Side-chain swaps in a minibinder against a Streptomyces bL12 domain protein

The target was the large ribosomal subunit protein bL12 C-terminal domain-containing protein from Streptomyces.

Target sequence: MEEPDFAVVLTGWAGDSRREVIGVLRAVTGLSAWRSALLLSAAPAPVVEEVPFETAVRAAASLRAAGAGADVVCGWCARTLPPDGRPLSPGPCASRHWSAADCRASRSRGAARQARAPERPSCEG

Starting minibinder sequence: DRELRRFLRALRQARAGEVRHGGYRIRFRIEDRTLRFSVRNPRDELLVELDGVTRRSARYARRALRRALRAHGVDKDTAFLALFVFDQAIRRQ

Predicted complex (target, then binder):
């Protein structure tokens, strides 16, 4: 495997978009209505994980179109993609030869991700 | 949703507890900034146990939890609930 998997984090929503966002969550996650509503109440929260790049970008776009905030997060380095869906820069996450062992952030902090602080503040609101 | 808010309130107030869904048992215990977490299936078989989880190790532990649930064929709703309980417990450390 020569590329990372990705996650989509629901970061929030506009108060009057709840119904639309729940609909998208059900479609994207396959969860029941109750679980989708629970997920929405607990934001910020991951809605999909370990999916291909294109899948993550489509899900995030659908959430944004429904009035939610959504971040696409690289599964290898935990960095958030730019909103326009461009690959992360600089590599290695954009490199076909990338590995977690070669990521400077991972290597410089010892074992993979053990010392990494969350890259997105949860209280940004 | 009154039921959702009641569930969240109860979950956020407990230092240890068990959430049951579909015969699955999701247990957590918070001690001294660490989390012990486990999931058992309806046959009382231990699917995953995570011990000593801290905020610093939470991302790795969560990924391991999700992968273990997937490997055991746990349905999406139950897997989501287990991960949700995990996340709430980590926030309370």
């Amino acid at each position: 495997m020569e590329e990372p998997d990705f996650a989509v984090v629901l970061t929030g929503w506009a108060g009057d978009s709840r119904r639309e966002v729940i609909g998208v969550l059900r479609a994207v996650t396959g969860l029941s209505a109750w679980r989708s509503a629970l997920l929405l109440s607990a934001a910020p929260a991951p809605v999909v994980e370990e999916v291909p790049f294109e899948t993550a970008v489509r899900a995030a776009a659908s959430l944004r179109a429904a009035g939610a905030g959504a971040d696409v997060v690289c599964g290898w380095c935990a960095r958030t993609l730019p909103p326009d869906g461009r690959p992360l820069s600089p590599g290695p996450c954009a490199s076909r030869h990338w590995s977690a062992a070669d990521c400077r952030a991972s290597r410089s902090r010892g074992a993979a991700r053990q010392a990494r602080a969350p890259e997105r503040p949860s209280c940004e609101g | 949703d009154r039921e959702l808010r009641r569930f969240l309130r109860a979950l956020r107030q407990a230092r240890a507890g068990e959430v049951r869904h579909g015969g699955y048992r999701i247990r957590f215990r918070i001690e001294d900034r660490t989390l012990r977490f486990s999931v058992r299936n309806p046959r009382d078989e231990l699917l995953v146990e995570l011990d000593g989880v801290t905020r610093r190790s939470a991302r790795y532990a969560r990924r391991a939890l999700r992968r273990a649930l997937r490997a055991h064929g746990v349905d999406k709703d139950t897997a989501f609930l287990a991960l949700f309980v995990f996340d709430q417990a980590i926030r309370r450390q």

All structures and effects on binding were computational predictions, and none was measured.

The first variant introduced L4R/V39I/K76P into the starting design, the initial template (the best design so far). What these swaps did, in essence, was leave predicted binding as it was. In the binder's first helix, R4 lay against target W34, A37 and L38 as leucine had, its long stem perhaps serving as a substitute despite the like charge of target R18 nearby. Binder position 39 stayed clear of the target, P76 gave up lysine's marginal contacts, and D77 lost its hydrogen bond to the target's S32 backbone. The swaps were not kept.

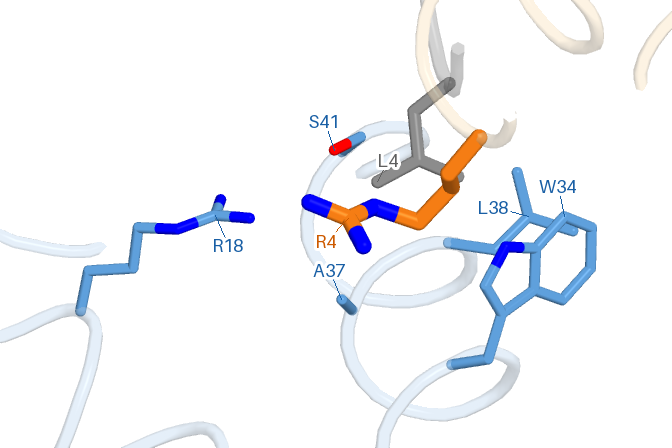
L4R is shown with target R18, W34, A37 and L38, with the old side chain in gray, the new one in orange and target residues in blue. Dashes in these pictures mark polar contacts in a single prediction; a bond that most other predictions lack is treated as absent in the text.

The R66T/R70K/D77K variant was expected to bind far less tightly than the template. In the binder, R66 had formed salt bridges with target E49 and E50, R70 had paired with target E50, and D77 had rested against target R35. No reliable complex was obtained. Removing a positive charge near the glutamates and adding one near R35 could both have hurt.

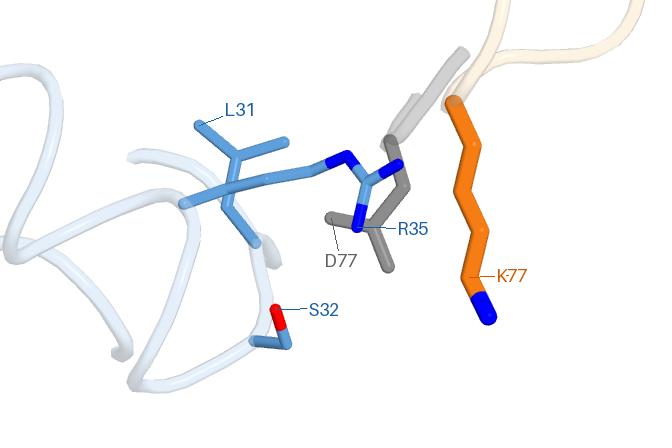
D77K is shown with target L31, S32 and R35.

When R67K was introduced, predicted binding held steady. The arginine, in the binder's second helix, had formed a salt bridge with target E50 that the shorter lysine did not maintain, while binder L8 gained contact with target S41. Other binder arginines also reached E50, which may have made this bridge dispensable. The template kept R67.

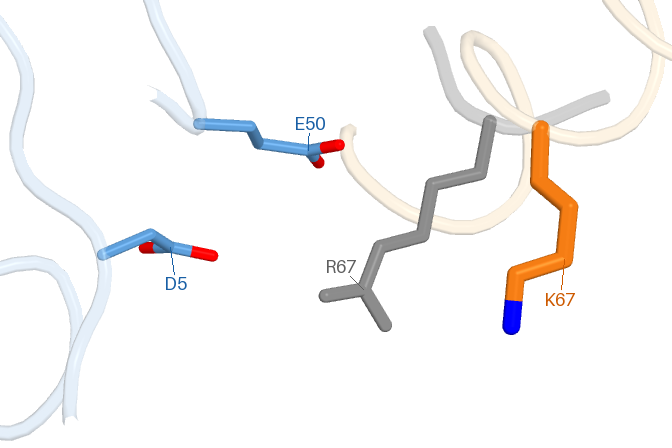
R67K is shown beside target D5 and E50.

Taken alone, F80L appeared likely to weaken binding. In the binder's third helix, F80 had nestled among target L31, R35, L38 and L39, whereas the leucine variant could not be placed with confidence. Leucine is also hydrophobic, so the size or flat shape of the ring probably mattered on this surface.

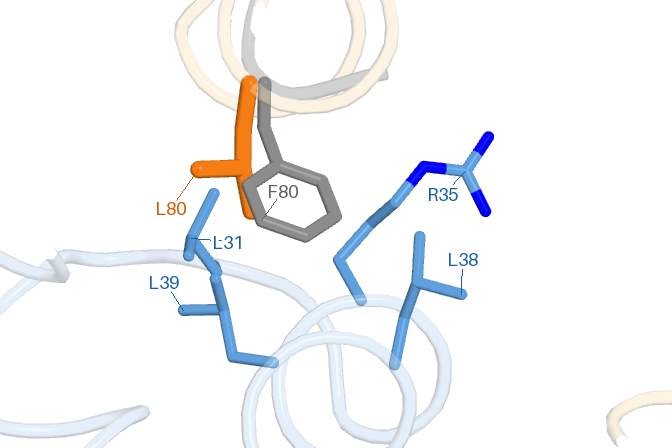
F80L is shown among target L31, R35, L38 and L39.

The computed effect of R56A was to leave binding unchanged. Neither arginine nor alanine at this second-helix position made lasting contact with the target, so there was apparently little to lose. The template stayed as it was.

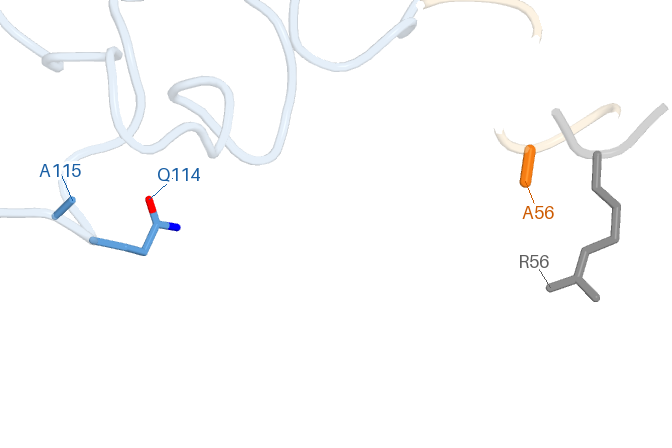
R56A is shown with target Q114 and A115.

The R63A/L81K/L83A variant was predicted to bind much less tightly than the template. Binder R63 had bridged to target D5 and E50, while L81 had only grazed target R35 and L38, and L83 target E49. The new arrangement was uncertain. Alanine cannot replace those salt bridges, and losing the leucines may also have unsettled the binder's third helix.

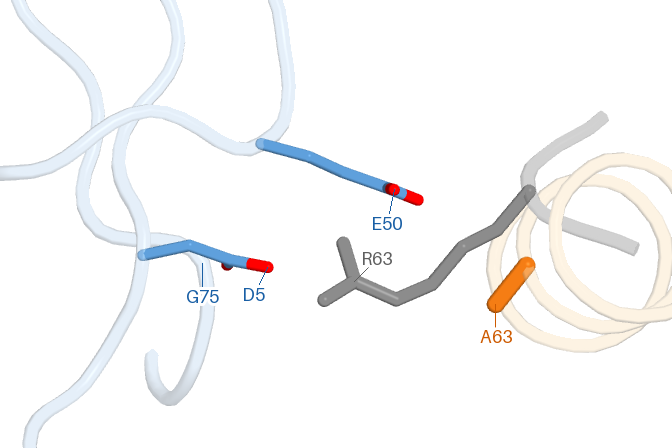
R63A is shown with target D5, E50 and G75.

When R59L/R63A/F84Y was introduced, modelled binding declined. Besides removing the charge of binder R63 again, it replaced R59, which had brushed target A78, and added a hydroxyl to F84, which had lain against target L38 and A42. A polar group may suit that nonpolar patch poorly, but no dependable structure emerged and no single swap could be blamed.

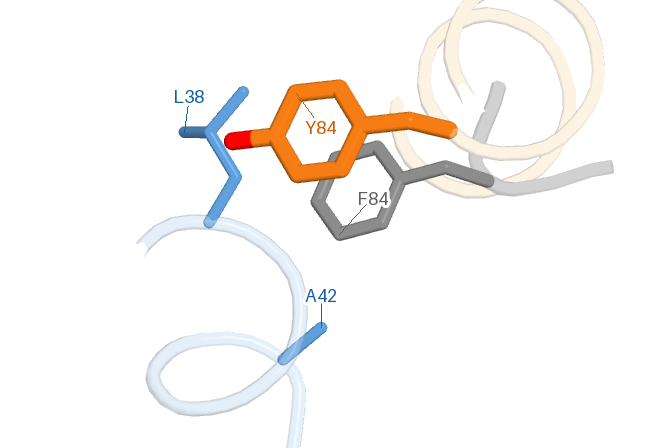
F84Y is shown beside target L38 and A42.

Taken together, L4D/R67Q/F80L appeared likely to weaken binding greatly. Aspartate put a charge where binder L4 had covered the hydrophobic target residues W34, A37 and L38, and glutamine could not reproduce the salt bridge from R67 to target E50. The variant had no trustworthy placement. Its decline exceeded that of F80L alone, suggesting a further cost from one or both of the other swaps.

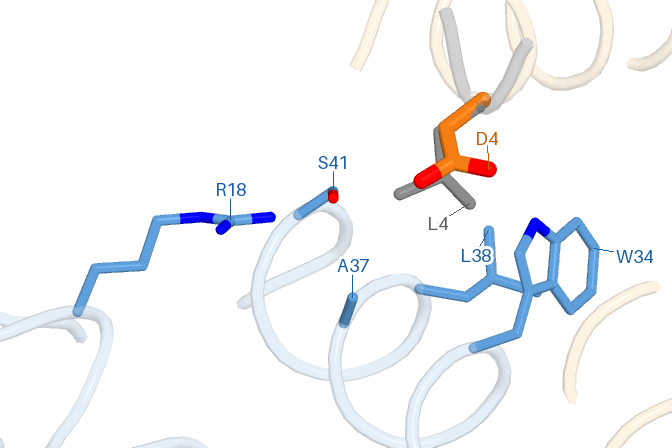
L4D, with the variant laid onto the template's pose, is shown with target R18, W34, A37 and L38.

What L4F/F80Y/L83N did was sharply reduce predicted binding. It enlarged the binder side chain facing target W34, A37 and L38, added a hydroxyl to the ring facing target L31 and L39, and made position 83 polar. Crowding or a loss of hydrophobic character might have been responsible, although the new contacts could not be established.

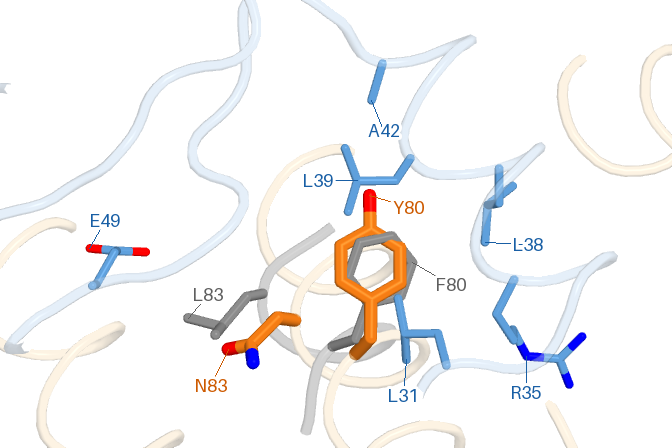
F80Y and L83N are shown with target L31, R35, L38, L39 and E49.

The R66N variant was expected to bind about as well as the template. Arginine's packing and salt bridges with target E49 and E50 gave way to a hydrogen bond from asparagine to E50, and binder R63 also lost its bridge to that residue. The contacts did not explain why so much could be given up so cheaply. The template retained R66.

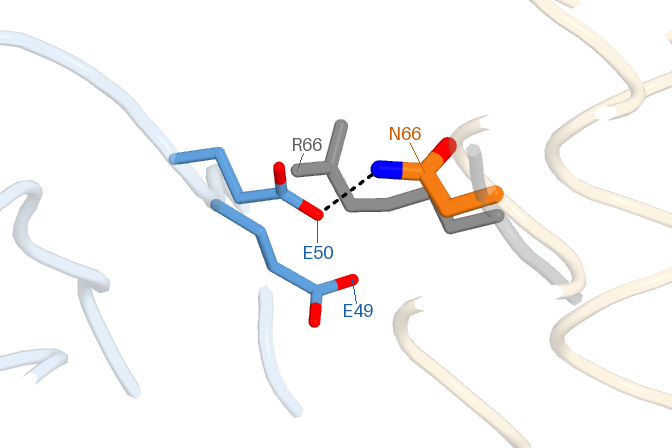
R66N is shown beside target E49 and E50.

When R56Y was placed in the template, computed binding stayed level. Tyrosine, like arginine and alanine before it, found no stable partner on the target, suggesting that this position was indifferent to size and charge. The swap was not carried forward.

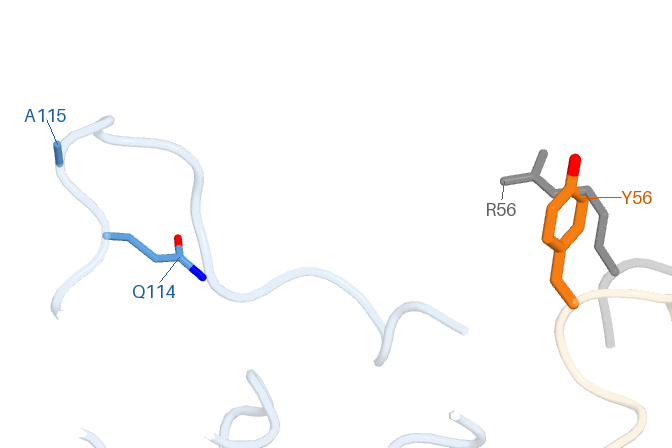
R56Y is shown with target Q114 and A115.

As a set, R67L/R70I/F84L was predicted to loosen binding. Both binder arginines had formed salt bridges with target E50, and F84 had contacted target L38 and A42. The variant's position on the target was unresolved. Hydrophobic residues offer a carboxylate no partner, so withdrawing both charges may have cost more than withdrawing one, though a contribution from F84L could not be excluded.

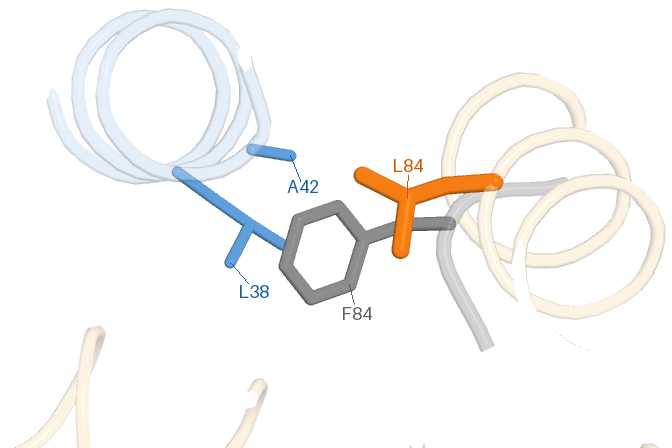
F84L is shown beside target L38 and A42.

What L8M/V19I/D77E did was boost predicted binding. Binder M8 touched target L38 as leucine had, and position 19 remained outside the interface. E77 kept the hydrogen bond to the target's S32 backbone, while gaining a salt bridge with target R35 and contact with target L31. Glutamate's extra methylene plausibly brought its charge within reach of the arginine, although this swap was not tested alone. The variant became the template.

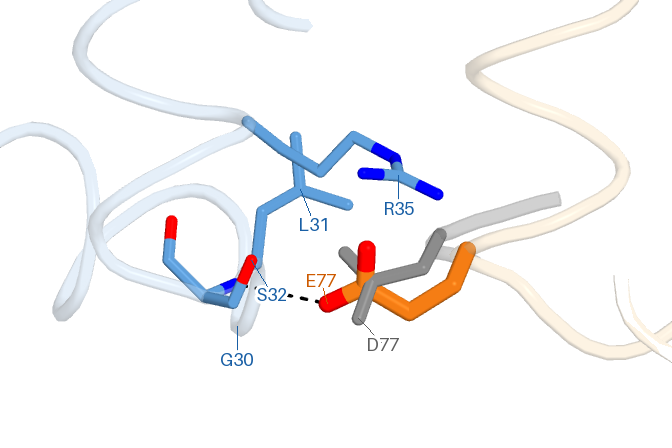
D77E is shown with target G30, L31, S32 and R35.

The H21D variant was expected to bind more tightly than this new template. In the binder's first strand, histidine's hydrogen bond to target R35 became a salt bridge from aspartate. Binder E77 added a backbone hydrogen bond to R35, and binder R66 exchanged a hydrogen bond to the target's E49 backbone for a salt bridge with its side chain. A full negative charge probably complemented R35 better than a largely neutral histidine. H21D was carried forward.

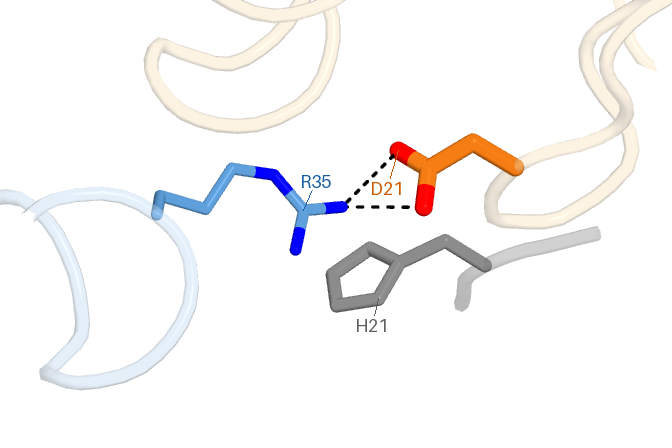
H21D is shown beside target R35.

When Y60F/F80Y/L81H was introduced, predicted binding fell steeply. Binder position 60 made no lasting target contact in either form. Y80 kept target L31 but left R35 and L39 for T29 and V47, hydrogen bonding to the V47 backbone, while binder H81 pressed against R35, which leucine had only skimmed. Binder K76 lost contact with target G30, and E77 lost a hydrogen bond to target S32. The hydroxyl may have drawn the ring from a better seat, but histidine could also have disturbed the region.

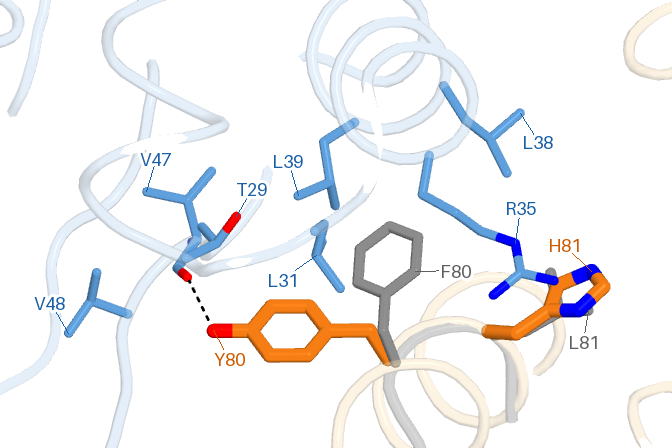
F80Y and L81H are shown with target T29, L31, R35, L39 and V47.

Taken alone, R91I appeared likely to bind as tightly as the template. In the binder's third helix, arginine had donated hydrogen bonds to the backbone of target A42 and P44, whereas isoleucine made no persistent contact. Such bonds may bring little net gain when water can satisfy the same groups. The template kept R91.

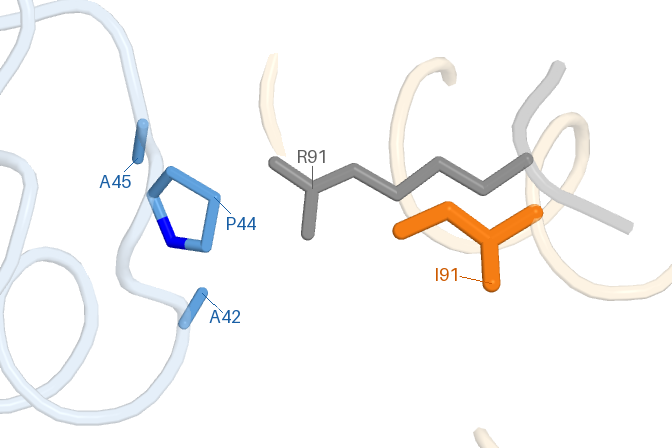
R91I is shown with target A42, P44 and A45.

The effect of D21I/R62Y/R67K was a large reduction in modelled binding. Binder I21 scarcely reached target R35, Y62 replaced a salt bridge to target E49 with a hydrogen bond and packing, and K67 let go of target E50. Binder K76 again lost target G30, and E77 a hydrogen bond to target S32. Since R67K alone had been tolerated in an earlier template, the charges removed at positions 21 and 62 were the likelier causes.

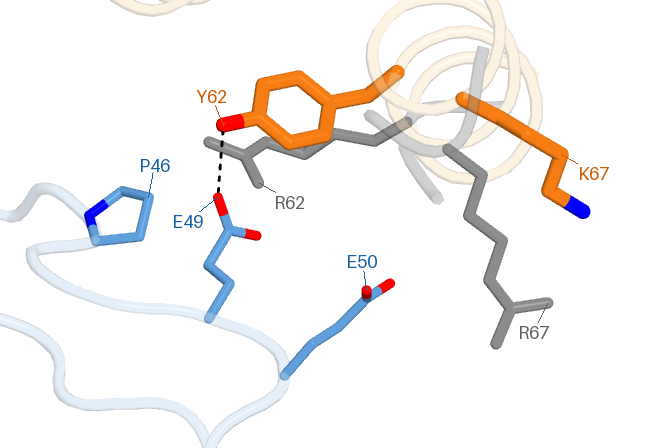
R62Y and R67K are shown with target P46, E49 and E50.

The E3D/L4I/F84I variant was expected to bind more tightly than the template. Binder D3 gave up a faint contact with target W34, and I4 preserved leucine's contacts with target W34, A37 and L38. I84 reached target L39 as well as L38 and A42. Elsewhere, binder R12 and R66 gained hydrogen bonds to the backbones of target S41 and E49, respectively, and R62 met target P46, while K76 lost target G30 and F80 lost target R35. The branched side chains may have let the helices settle more closely, but the swaps were not separated. All were kept.

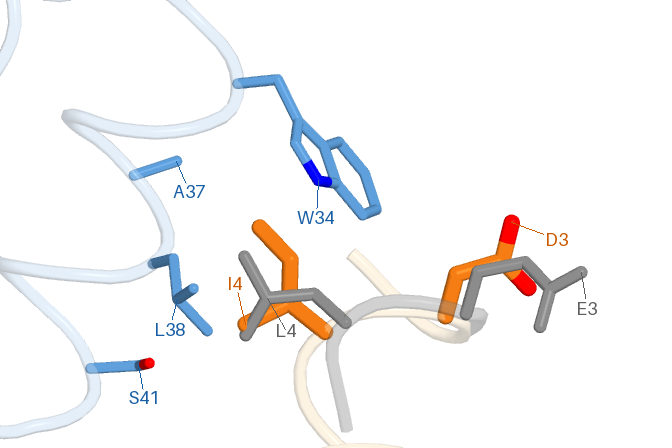
L4I and E3D are shown with target W34, A37, L38 and S41.

That variant was the best design overall. It carried E3D/L4I/L8M/V19I/H21D/D77E/F84I, had a confidently modelled interface, and was predicted to bind far better than the starting design.

Final sequence: DRDIRRFMRALRQARAGEIRDGGYRIRFRIEDRTLRFSVRNPRDELLVELDGVTRRSARYARRALRRALRAHGVDKETAFLALIVFDQAIRRQ

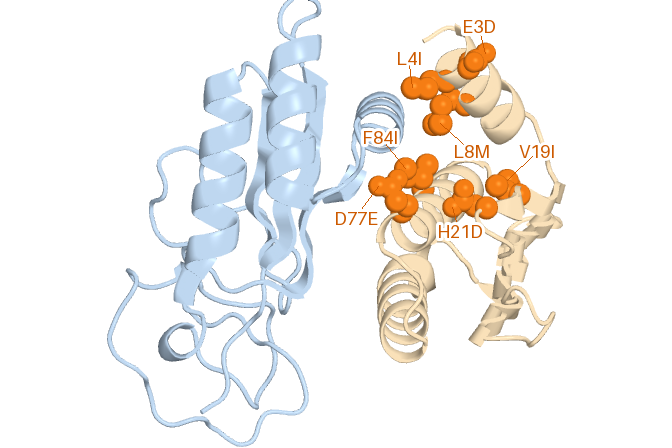
The final complex is shown with the target in pale blue, the binder in pale orange and the side chains that differ from the start as orange spheres.

Overall, the predictions favored nonpolar cover for the target surface formed by L31, W34, A37, L38, L39 and A42, supplied by binder I4, F7, M8, F80 and I84. Phenylalanine was preferred at position 80, where leucine alone fared worse and both tyrosine-containing variants fared far worse. Leucine or isoleucine suited position 4, and phenylalanine or isoleucine suited position 84, although both sites were changed only alongside others.

The predictions also favored complementary charges around this patch. Acidic binder residues D21 and E77 met target R35, with H21D the only gain traced to a single swap, and binder D1 paired with target R18. Binder arginines 62, 63, 66, 67 and 70 faced the acidic target residues D5, E49 and E50. Single swaps at 66 or 67 were tolerated, as were those at 56 and 91, but every combination that replaced one of those five arginines fared worse. The changes to avoid, on these predictions, were replacing F80, removing the negative charges facing target R35, and stripping several arginines from the helix facing target E49 and E50.